Student: What surface does this nanobody cover on RlpA, the endolytic peptidoglycan transglycosylase from Pseudomonadota?

The target sequence is: MIVRAITVACVAFWLASAKGDAAGSCQRGVASFYGRWHHGKRTASGAPFDMNASTAASIRLPLGTMVLVTNLANGRSEVVRINDRGPYVRGRIIDLSQGTARRLGFEQAGLATVTVCVIRKAAAER

The starting binder is: QVQLVESGGGLVQVGGSLRLSCVVSGSEFELATIGWYRQAPGKRREMVADISVLNNTIYAGSVKGRFTISRDNAKKTSYLQMNNVKPEDTGVYYCRLILFDSYWGQGTQVTVSS

Backbone model:
């Protein structure tokens, strides 16, 4: 009981920080990934896409946002930075780099049900 | 900038034990996935173990049950405990930090002798 709550909430002191905007919204949904045919092309952030890096695309999250992505089927997690836009497919909440999908254990399946929890907002852009 | 320094390599007898350490500076270690990789002469670098930010671990089949990866976020250090080593464990062991980009250490040699 305590171990599960604490482990799931290792990042979760940010969930308890309801006042901090750096803490804590989570969304549950489907993740996919993109890889080799995009590798080296510019992302929405302007940086080249590196399929092996810990990065992701989101429609709504600001570029530069750091999120914890957890694959609910196996409990694996990784911190990624939002550096791109998409996916534009209903029901998909995030597209991960192929490297992240491999490390989260769903590269062969192509899709995973994940939680996406904001752990650090993007720096304000002026 | 980000630096990873491996240590603890050396000569070890078959069946023996060795503990590798990777000290990381210049990064937010506690947010990273940490990996240990190895490369034998003439072979490609292969994953040995990794540990996620939530302490989930994955091992290569060849080391499962013999090696244990761990991390100490206060010391910004990952450990690879190598038990019951075999000749095929010989190689250069590299620490990898994954936090958006990948960063590698310079490697530490492990040589298993009979």
């Amino acid at each position: 009981m305590i171990v599960r709550a604490i482990t799931v909430a290792c990042v979760a002191f940010w969930l308890a920080s309801a006042k901090g905007d750096a803490a804590g919204s989570c969304q549950r949904g489907v993740a996919s990934f993109y890889g080799r045919w995009h590798h080296g092309k510019r992302t929405a952030s302007g940086a080249p896409f590196d399929m092996n890096a810990s990065t992701a695309a989101s429609i709504r999250l600001p570029l530069g946002t750091m999120v914890l992505v957890t694959n609910l089927a196996n409990g694996r997690s990784e911190v990624v930075r939002i550096n791109d836009r998409g996916p534009y497919v209903r029901g998909r909440i995030i597209d991960l780099s192929q490297g992240t999908a491999r490390r989260l254990g769903f590269e062969q399946a192509g899709l995973a049900t994940v939680t996406v929890c904001v752990i650090r907002k993007a720096a304000a852009e002026r | 900038q980000v630096q990873l320094v491996e240590s603890g390599g050396g000569l070890v007898q078959v069946g023996g034990s060795l503990r590798l350490s990777c000290v990381v500076s210049g990064s937010e270690f506690e947010l990273a996935t940490i990996g240990w990789y190895r490369q034998a002469p003439g072979k490609r670098r292969e994953m040995v173990a990794d540990i996620s930010v939530l302490n989930n671990t994955i091992y290569a089949g060849s080391v499962k049950g013999r090696f244990t990866i761990s991390r100490d976020n206060a010391k910004k250090t990952s450990y690879l405990q190598m038990n019951n080593v075999k000749p095929e464990d010989t190689g250069v062991y590299y620490c990898r930090l994954i936090l958006f980009d990948s960063y590698w250490g310079q490697g530490t040699q492990v040589t298993v002798s009979s």

Tutor: It covers a strand running from target R76 to R81, plus nearby S54, M66, R120 and the helix residue R103. Binder E28 and D50 form salt bridges with target R120 and R76, while binder I98, L99 and F100 in CDR3 lie against target R103, V79 and their surroundings. Numbering is sequential along each chain, with no antibody scheme. All structures and binding changes here are computed, not measured.

Student: Say we put L31→K and S52→Y into the binder. Gain, loss, or no real change?

Tutor: No real change is predicted, so we keep the starting design. In CDR1, K31 sits more closely against target M66 and I119 than leucine does, but brings positive charge near R120. In CDR2, Y52 reaches target R76 and S77, which serine hardly contacts, while binder L54 loses S77. These effects may cancel.

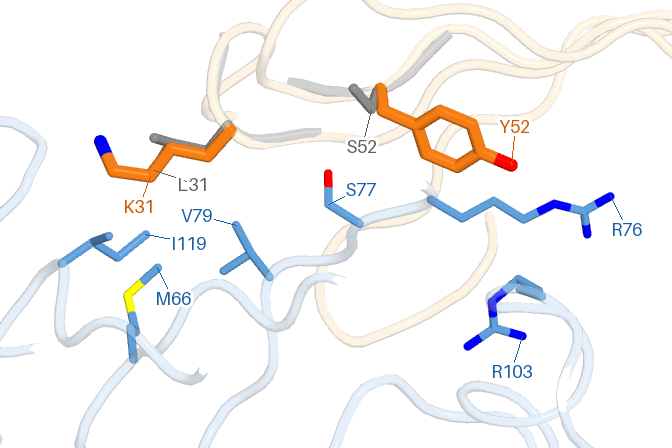
L31→K and S52→Y near target M66, I119, R76 and S77, with old side chains gray, new ones orange and target residues blue. The close-ups each come from a single predicted structure, whose polar contacts are dashed; the text counts only contacts that most of the models share.

Student: Does E28→D enhance binding?

Tutor: No, predicted binding falls, and the variant has no reliable docked position. Aspartate keeps the charge but is shorter, so it may not reach from CDR1 to target R120 as glutamate does.

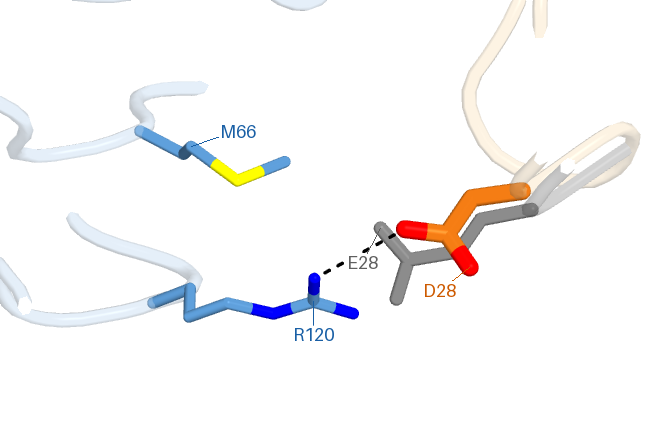
E28→D with target M66 and R120.

Student: Is binding lost with E28→D and I58→D together?

Tutor: Yes, it is predicted to decline, again without a dependable pose. In CDR2, I58 normally rests against target R76. Since E28→D is unfavorable alone, this says little about position 58.

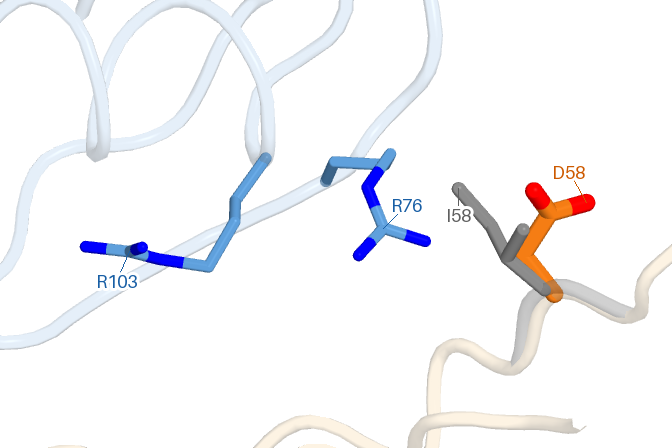
I58→D, overlaid on the earlier pose, with target R76 and R103.

Student: Suppose we make L99→E. Gain, loss, or neither?

Tutor: A predicted loss, with the binder's placement uncertain. Leucine lies against target V79, and a carboxylate would probably pay to shed water beside that nonpolar side chain.

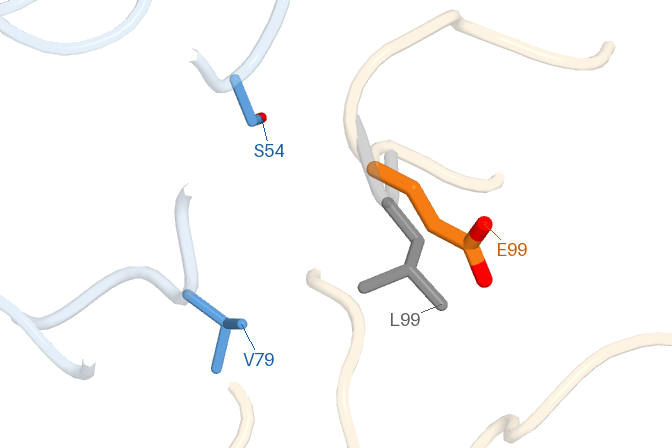
L99→E, overlaid on the earlier pose, with target S54 and V79.

Student: Does F100→I improve binding?

Tutor: Yes, predicted binding improves, making this the running best. Isoleucine keeps the backbone hydrogen bond to target S54 and the packing on V80 and R81, but gives up M66 and V79. The contacts alone don't explain the gain.

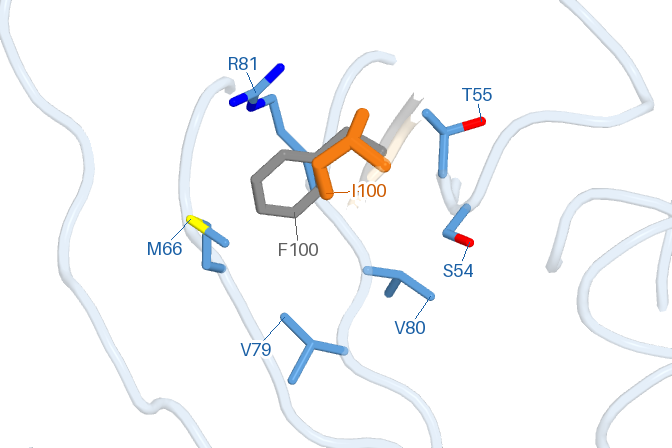
F100→I among target S54, M66, V79, V80 and R81.

Student: Is binding lost with S52→R?

Tutor: No, a gain is predicted, and R52 joins I100 in the running best. Serine only grazes target R76 and S77, whereas arginine lies along R103 and hydrogen-bonds to its backbone. That apparently outweighs the like charge of target R76, and the loss of R76's salt bridge with binder D50 and hydrogen bond with binder N56.

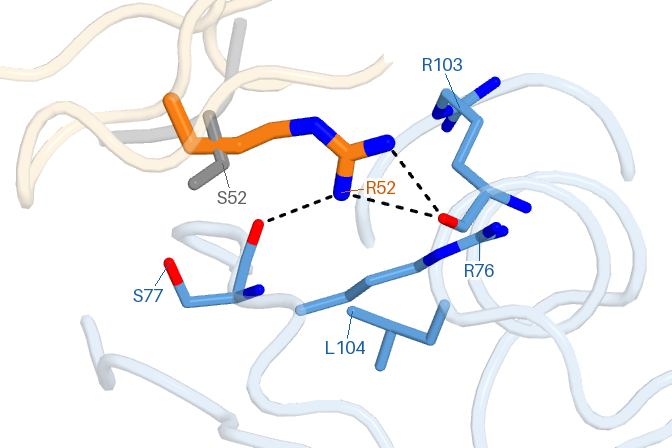
S52→R with target R76, S77 and R103.

Student: Say we add A32→S. Which way does binding go?

Tutor: Neither way, by prediction, so A32 stays. This CDR1 position makes no lasting target contact with either side chain.

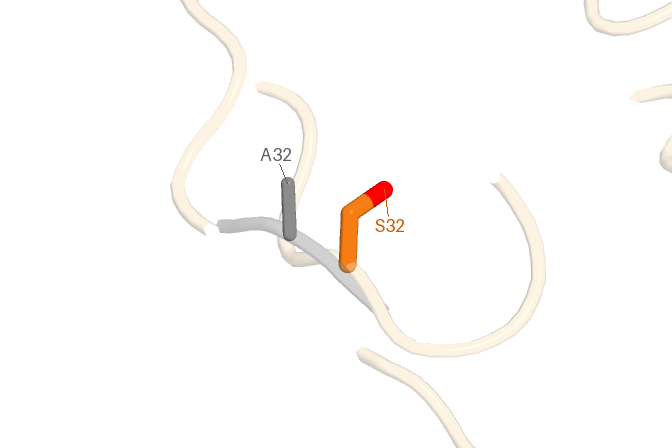
A32→S, with no target residue near enough to show.

Student: Does I58→W with D101→L enhance binding?

Tutor: No, predicted binding drops sharply. Tryptophan rests on target R76 as isoleucine does, and L101 in CDR3 removes a like-charge pairing with target D50 but makes little contact. Binder R52 shifts toward R76 and S77, losing its hydrogen bond to R103, and binder I100 loses V80. The interface seems disturbed, but neither mutation can be singled out.

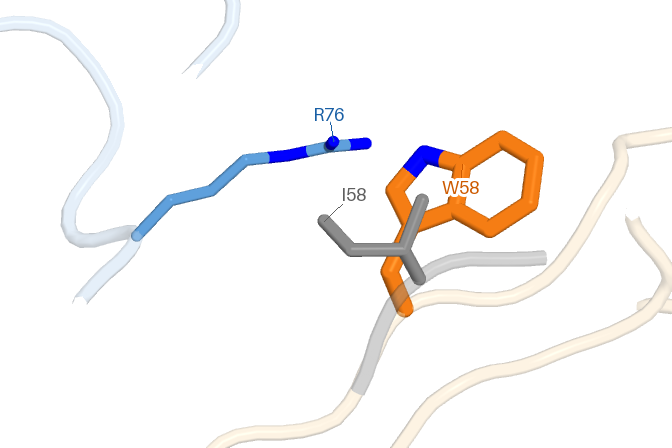
I58→W beside target R76.

Student: Is binding lost with I58→D alone?

Tutor: Yes, the prediction is weaker, although aspartate replaces packing on target R76 with a salt bridge. An exposed ion pair competes with water, so it may not repay the lost nonpolar contact in this setting.

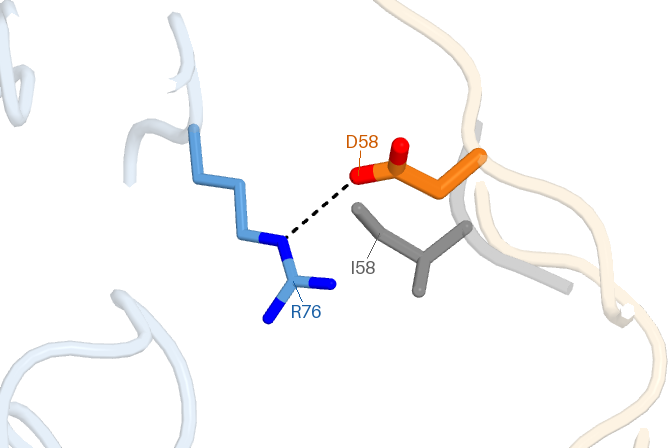
I58→D beside target R76.

Student: Suppose we combine I98→T and I100→F. Gain, loss, or no change?

Tutor: A large predicted loss, with no trustworthy pose. The pair alters both the residue against target R103 and the one against V80 and R81, so this variant alone cannot separate their effects.

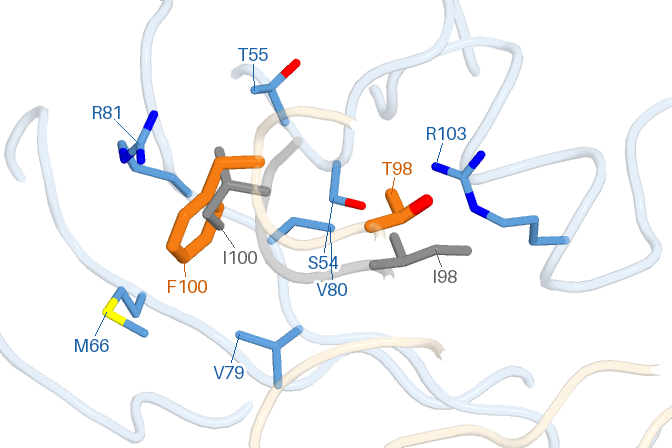
I100→F and I98→T with target S54, V80, R81 and R103.

Student: Does I100→M strengthen binding?

Tutor: No, it is predicted to be much weaker. Methionine retains the backbone bond to target S54 and contact with R81, but loses V80. Its flexible chain may settle here less well than a branched or aromatic one.

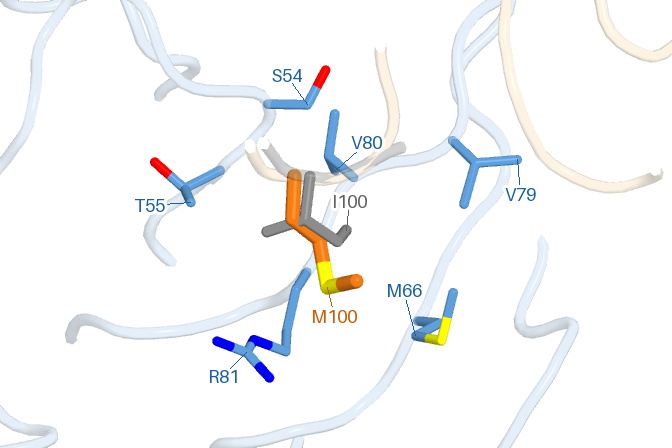
I100→M among target S54, V80 and R81.

Student: Is binding lost with I98→T by itself?

Tutor: Yes, computed binding declines steeply. Isoleucine presses against target R103, while the smaller, polar threonine only brushes R103 and S54. Arginine's long hydrocarbon stem probably suits a nonpolar partner. This mutation could account for the loss in its pairing with I100→F.

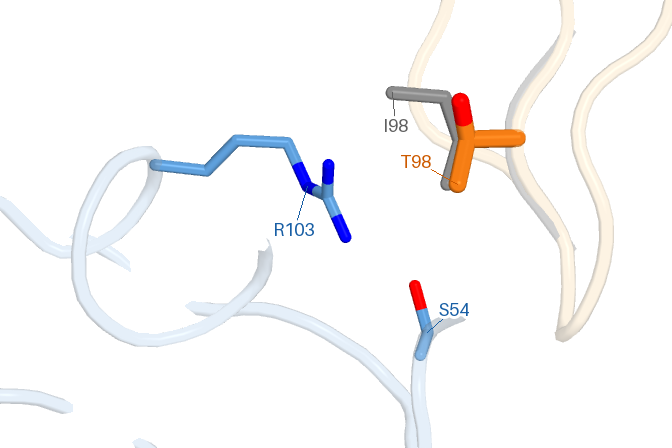
I98→T with target S54 and R103.

Student: Say we make R52→L and I100→F. Gain, loss, or neither?

Tutor: A predicted gain, and both enter the running best. Leucine gives up the hydrogen bond to target R103, but packs against R76 and R103 without charge repulsion. F100 recovers target M66 and V79 and adds backbone hydrogen bonding to S54. Binder T33 now hydrogen-bonds to target E78, while binder V53 and N56 settle against S77 and R76. This comparison alone doesn't divide the credit.

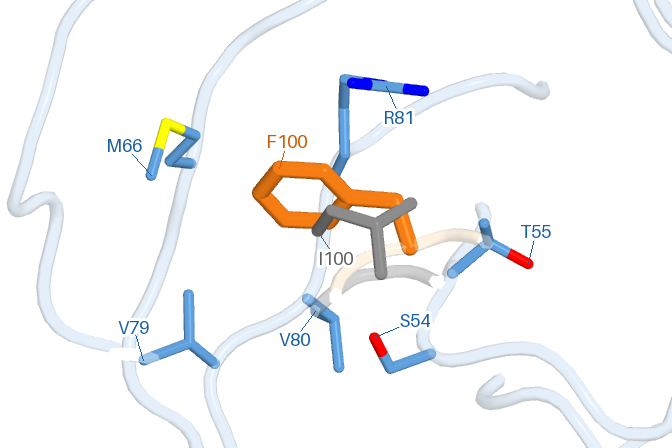
I100→F among target S54, M66, V79, V80 and R81.

Student: Does T33→I enhance binding?

Tutor: No, it reduces predicted binding. In CDR1, isoleucine touches target E78 and R103 but cannot supply threonine's hydrogen bond, probably leaving the E78 carboxylate less well satisfied. A new salt bridge from binder E28 to target K19 doesn't make up the difference.

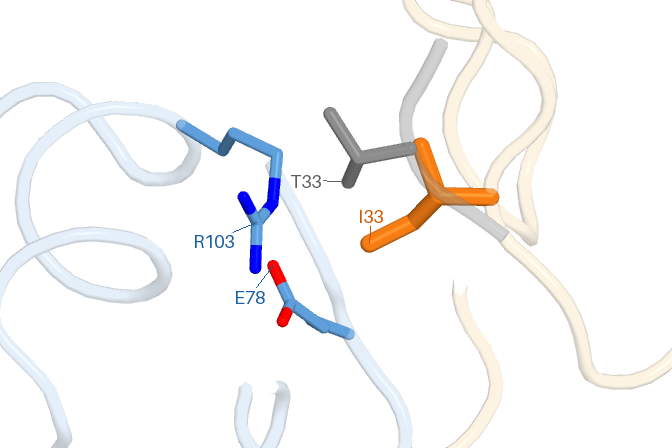
T33→I with target E78 and R103.

Student: Is binding lost with L52→R?

Tutor: Yes, the predicted decline is large. Arginine hydrogen-bonds to the backbones of target S77 and R103, but puts positive charge beside R76, and binder V53, N56 and I58 all lose packing contacts. Its earlier gain was over serine, with I100 present. Reach seems useful here, and better still without the charge.

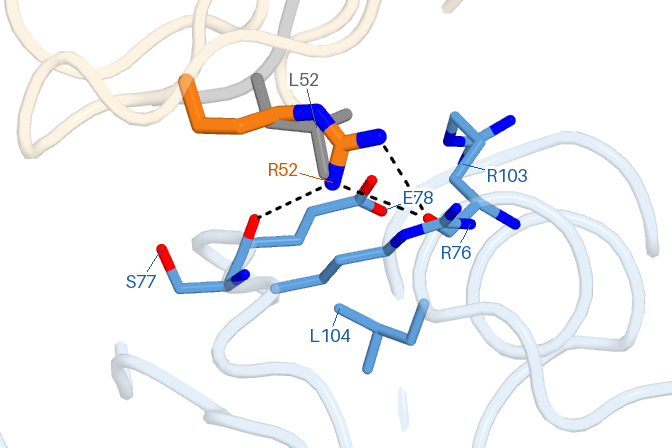
L52→R with target R76, S77 and R103.

Student: Suppose we make I58→D in this background. Gain, loss, or no change?

Tutor: No real change is predicted, so I58 stays. Aspartate gives up packing on target R76 and R103, while the backbone of binder T57 gains a hydrogen bond to R76, which may compensate. The cost of this mutation seems to depend on the surrounding design.

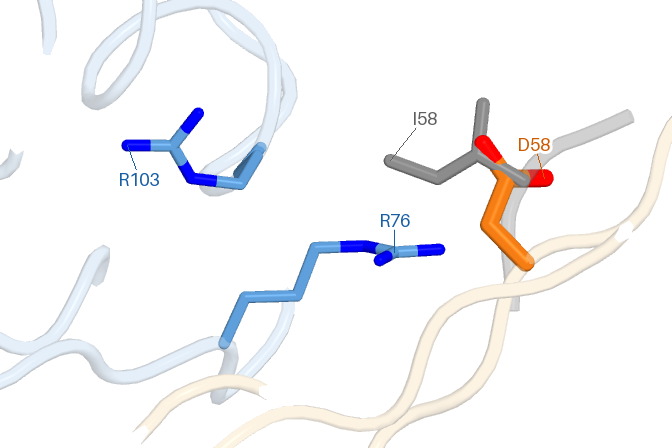
I58→D with target R76 and R103.

Student: Does F100→V improve binding?

Tutor: No, predicted binding is about the same, and F100 stays. Valine keeps the backbone bonds to target S54 and contact with M66 and R81, while losing V79 and V80. So neither a ring nor contact with V80 appears essential.

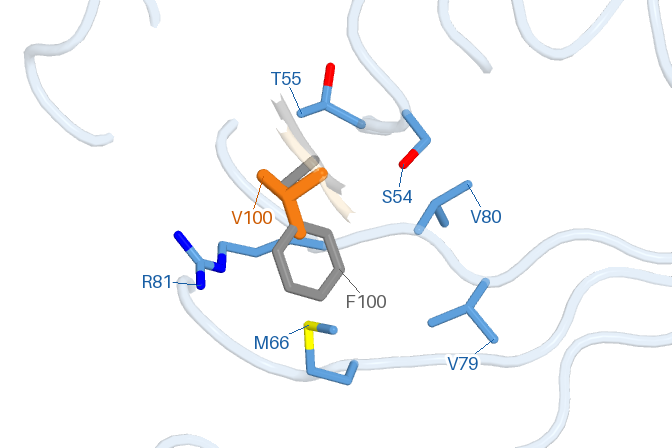
F100→V among target S54, M66, V79, V80 and R81.

Student: Which design comes out best overall?

Tutor: The one carrying L52 and F100, which has a confidently modelled interface and is predicted to bind far better than the start. Since position 100 is back to phenylalanine, the only net mutation is S52→L.

Its sequence is: QVQLVESGGGLVQVGGSLRLSCVVSGSEFELATIGWYRQAPGKRREMVADILVLNNTIYAGSVKGRFTISRDNAKKTSYLQMNNVKPEDTGVYYCRLILFDSYWGQGTQVTVSS

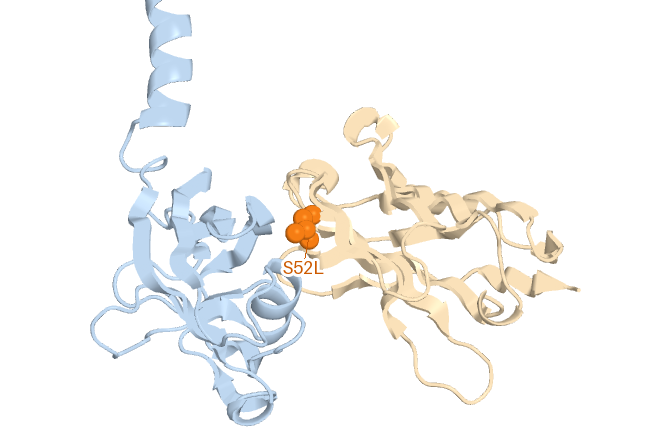
The final complex, with the target pale blue, the binder pale orange and the S52→L side chain as orange spheres.

Student: So what does this target want from a binder?

Tutor: The predictions favor nonpolar side chains against its arginines: leucine at binder position 52, contacting target R76 and R103, and isoleucine at 98, against R103. They also favor binder L99 against target V79, and a branched or aromatic hydrophobic residue at 100, whose backbone bonds to target S54. The favored polar partners are specific: binder E28 for target R120, and binder T33 for target E78.

They argue against shortening E28, putting an acid at 99, threonine at 98 or methionine at 100, removing the hydroxyl at 33, or trading L52 for arginine. And although this surface is rich in positive charge, none of the variants that introduce an acid improves predicted binding, even when a salt bridge forms.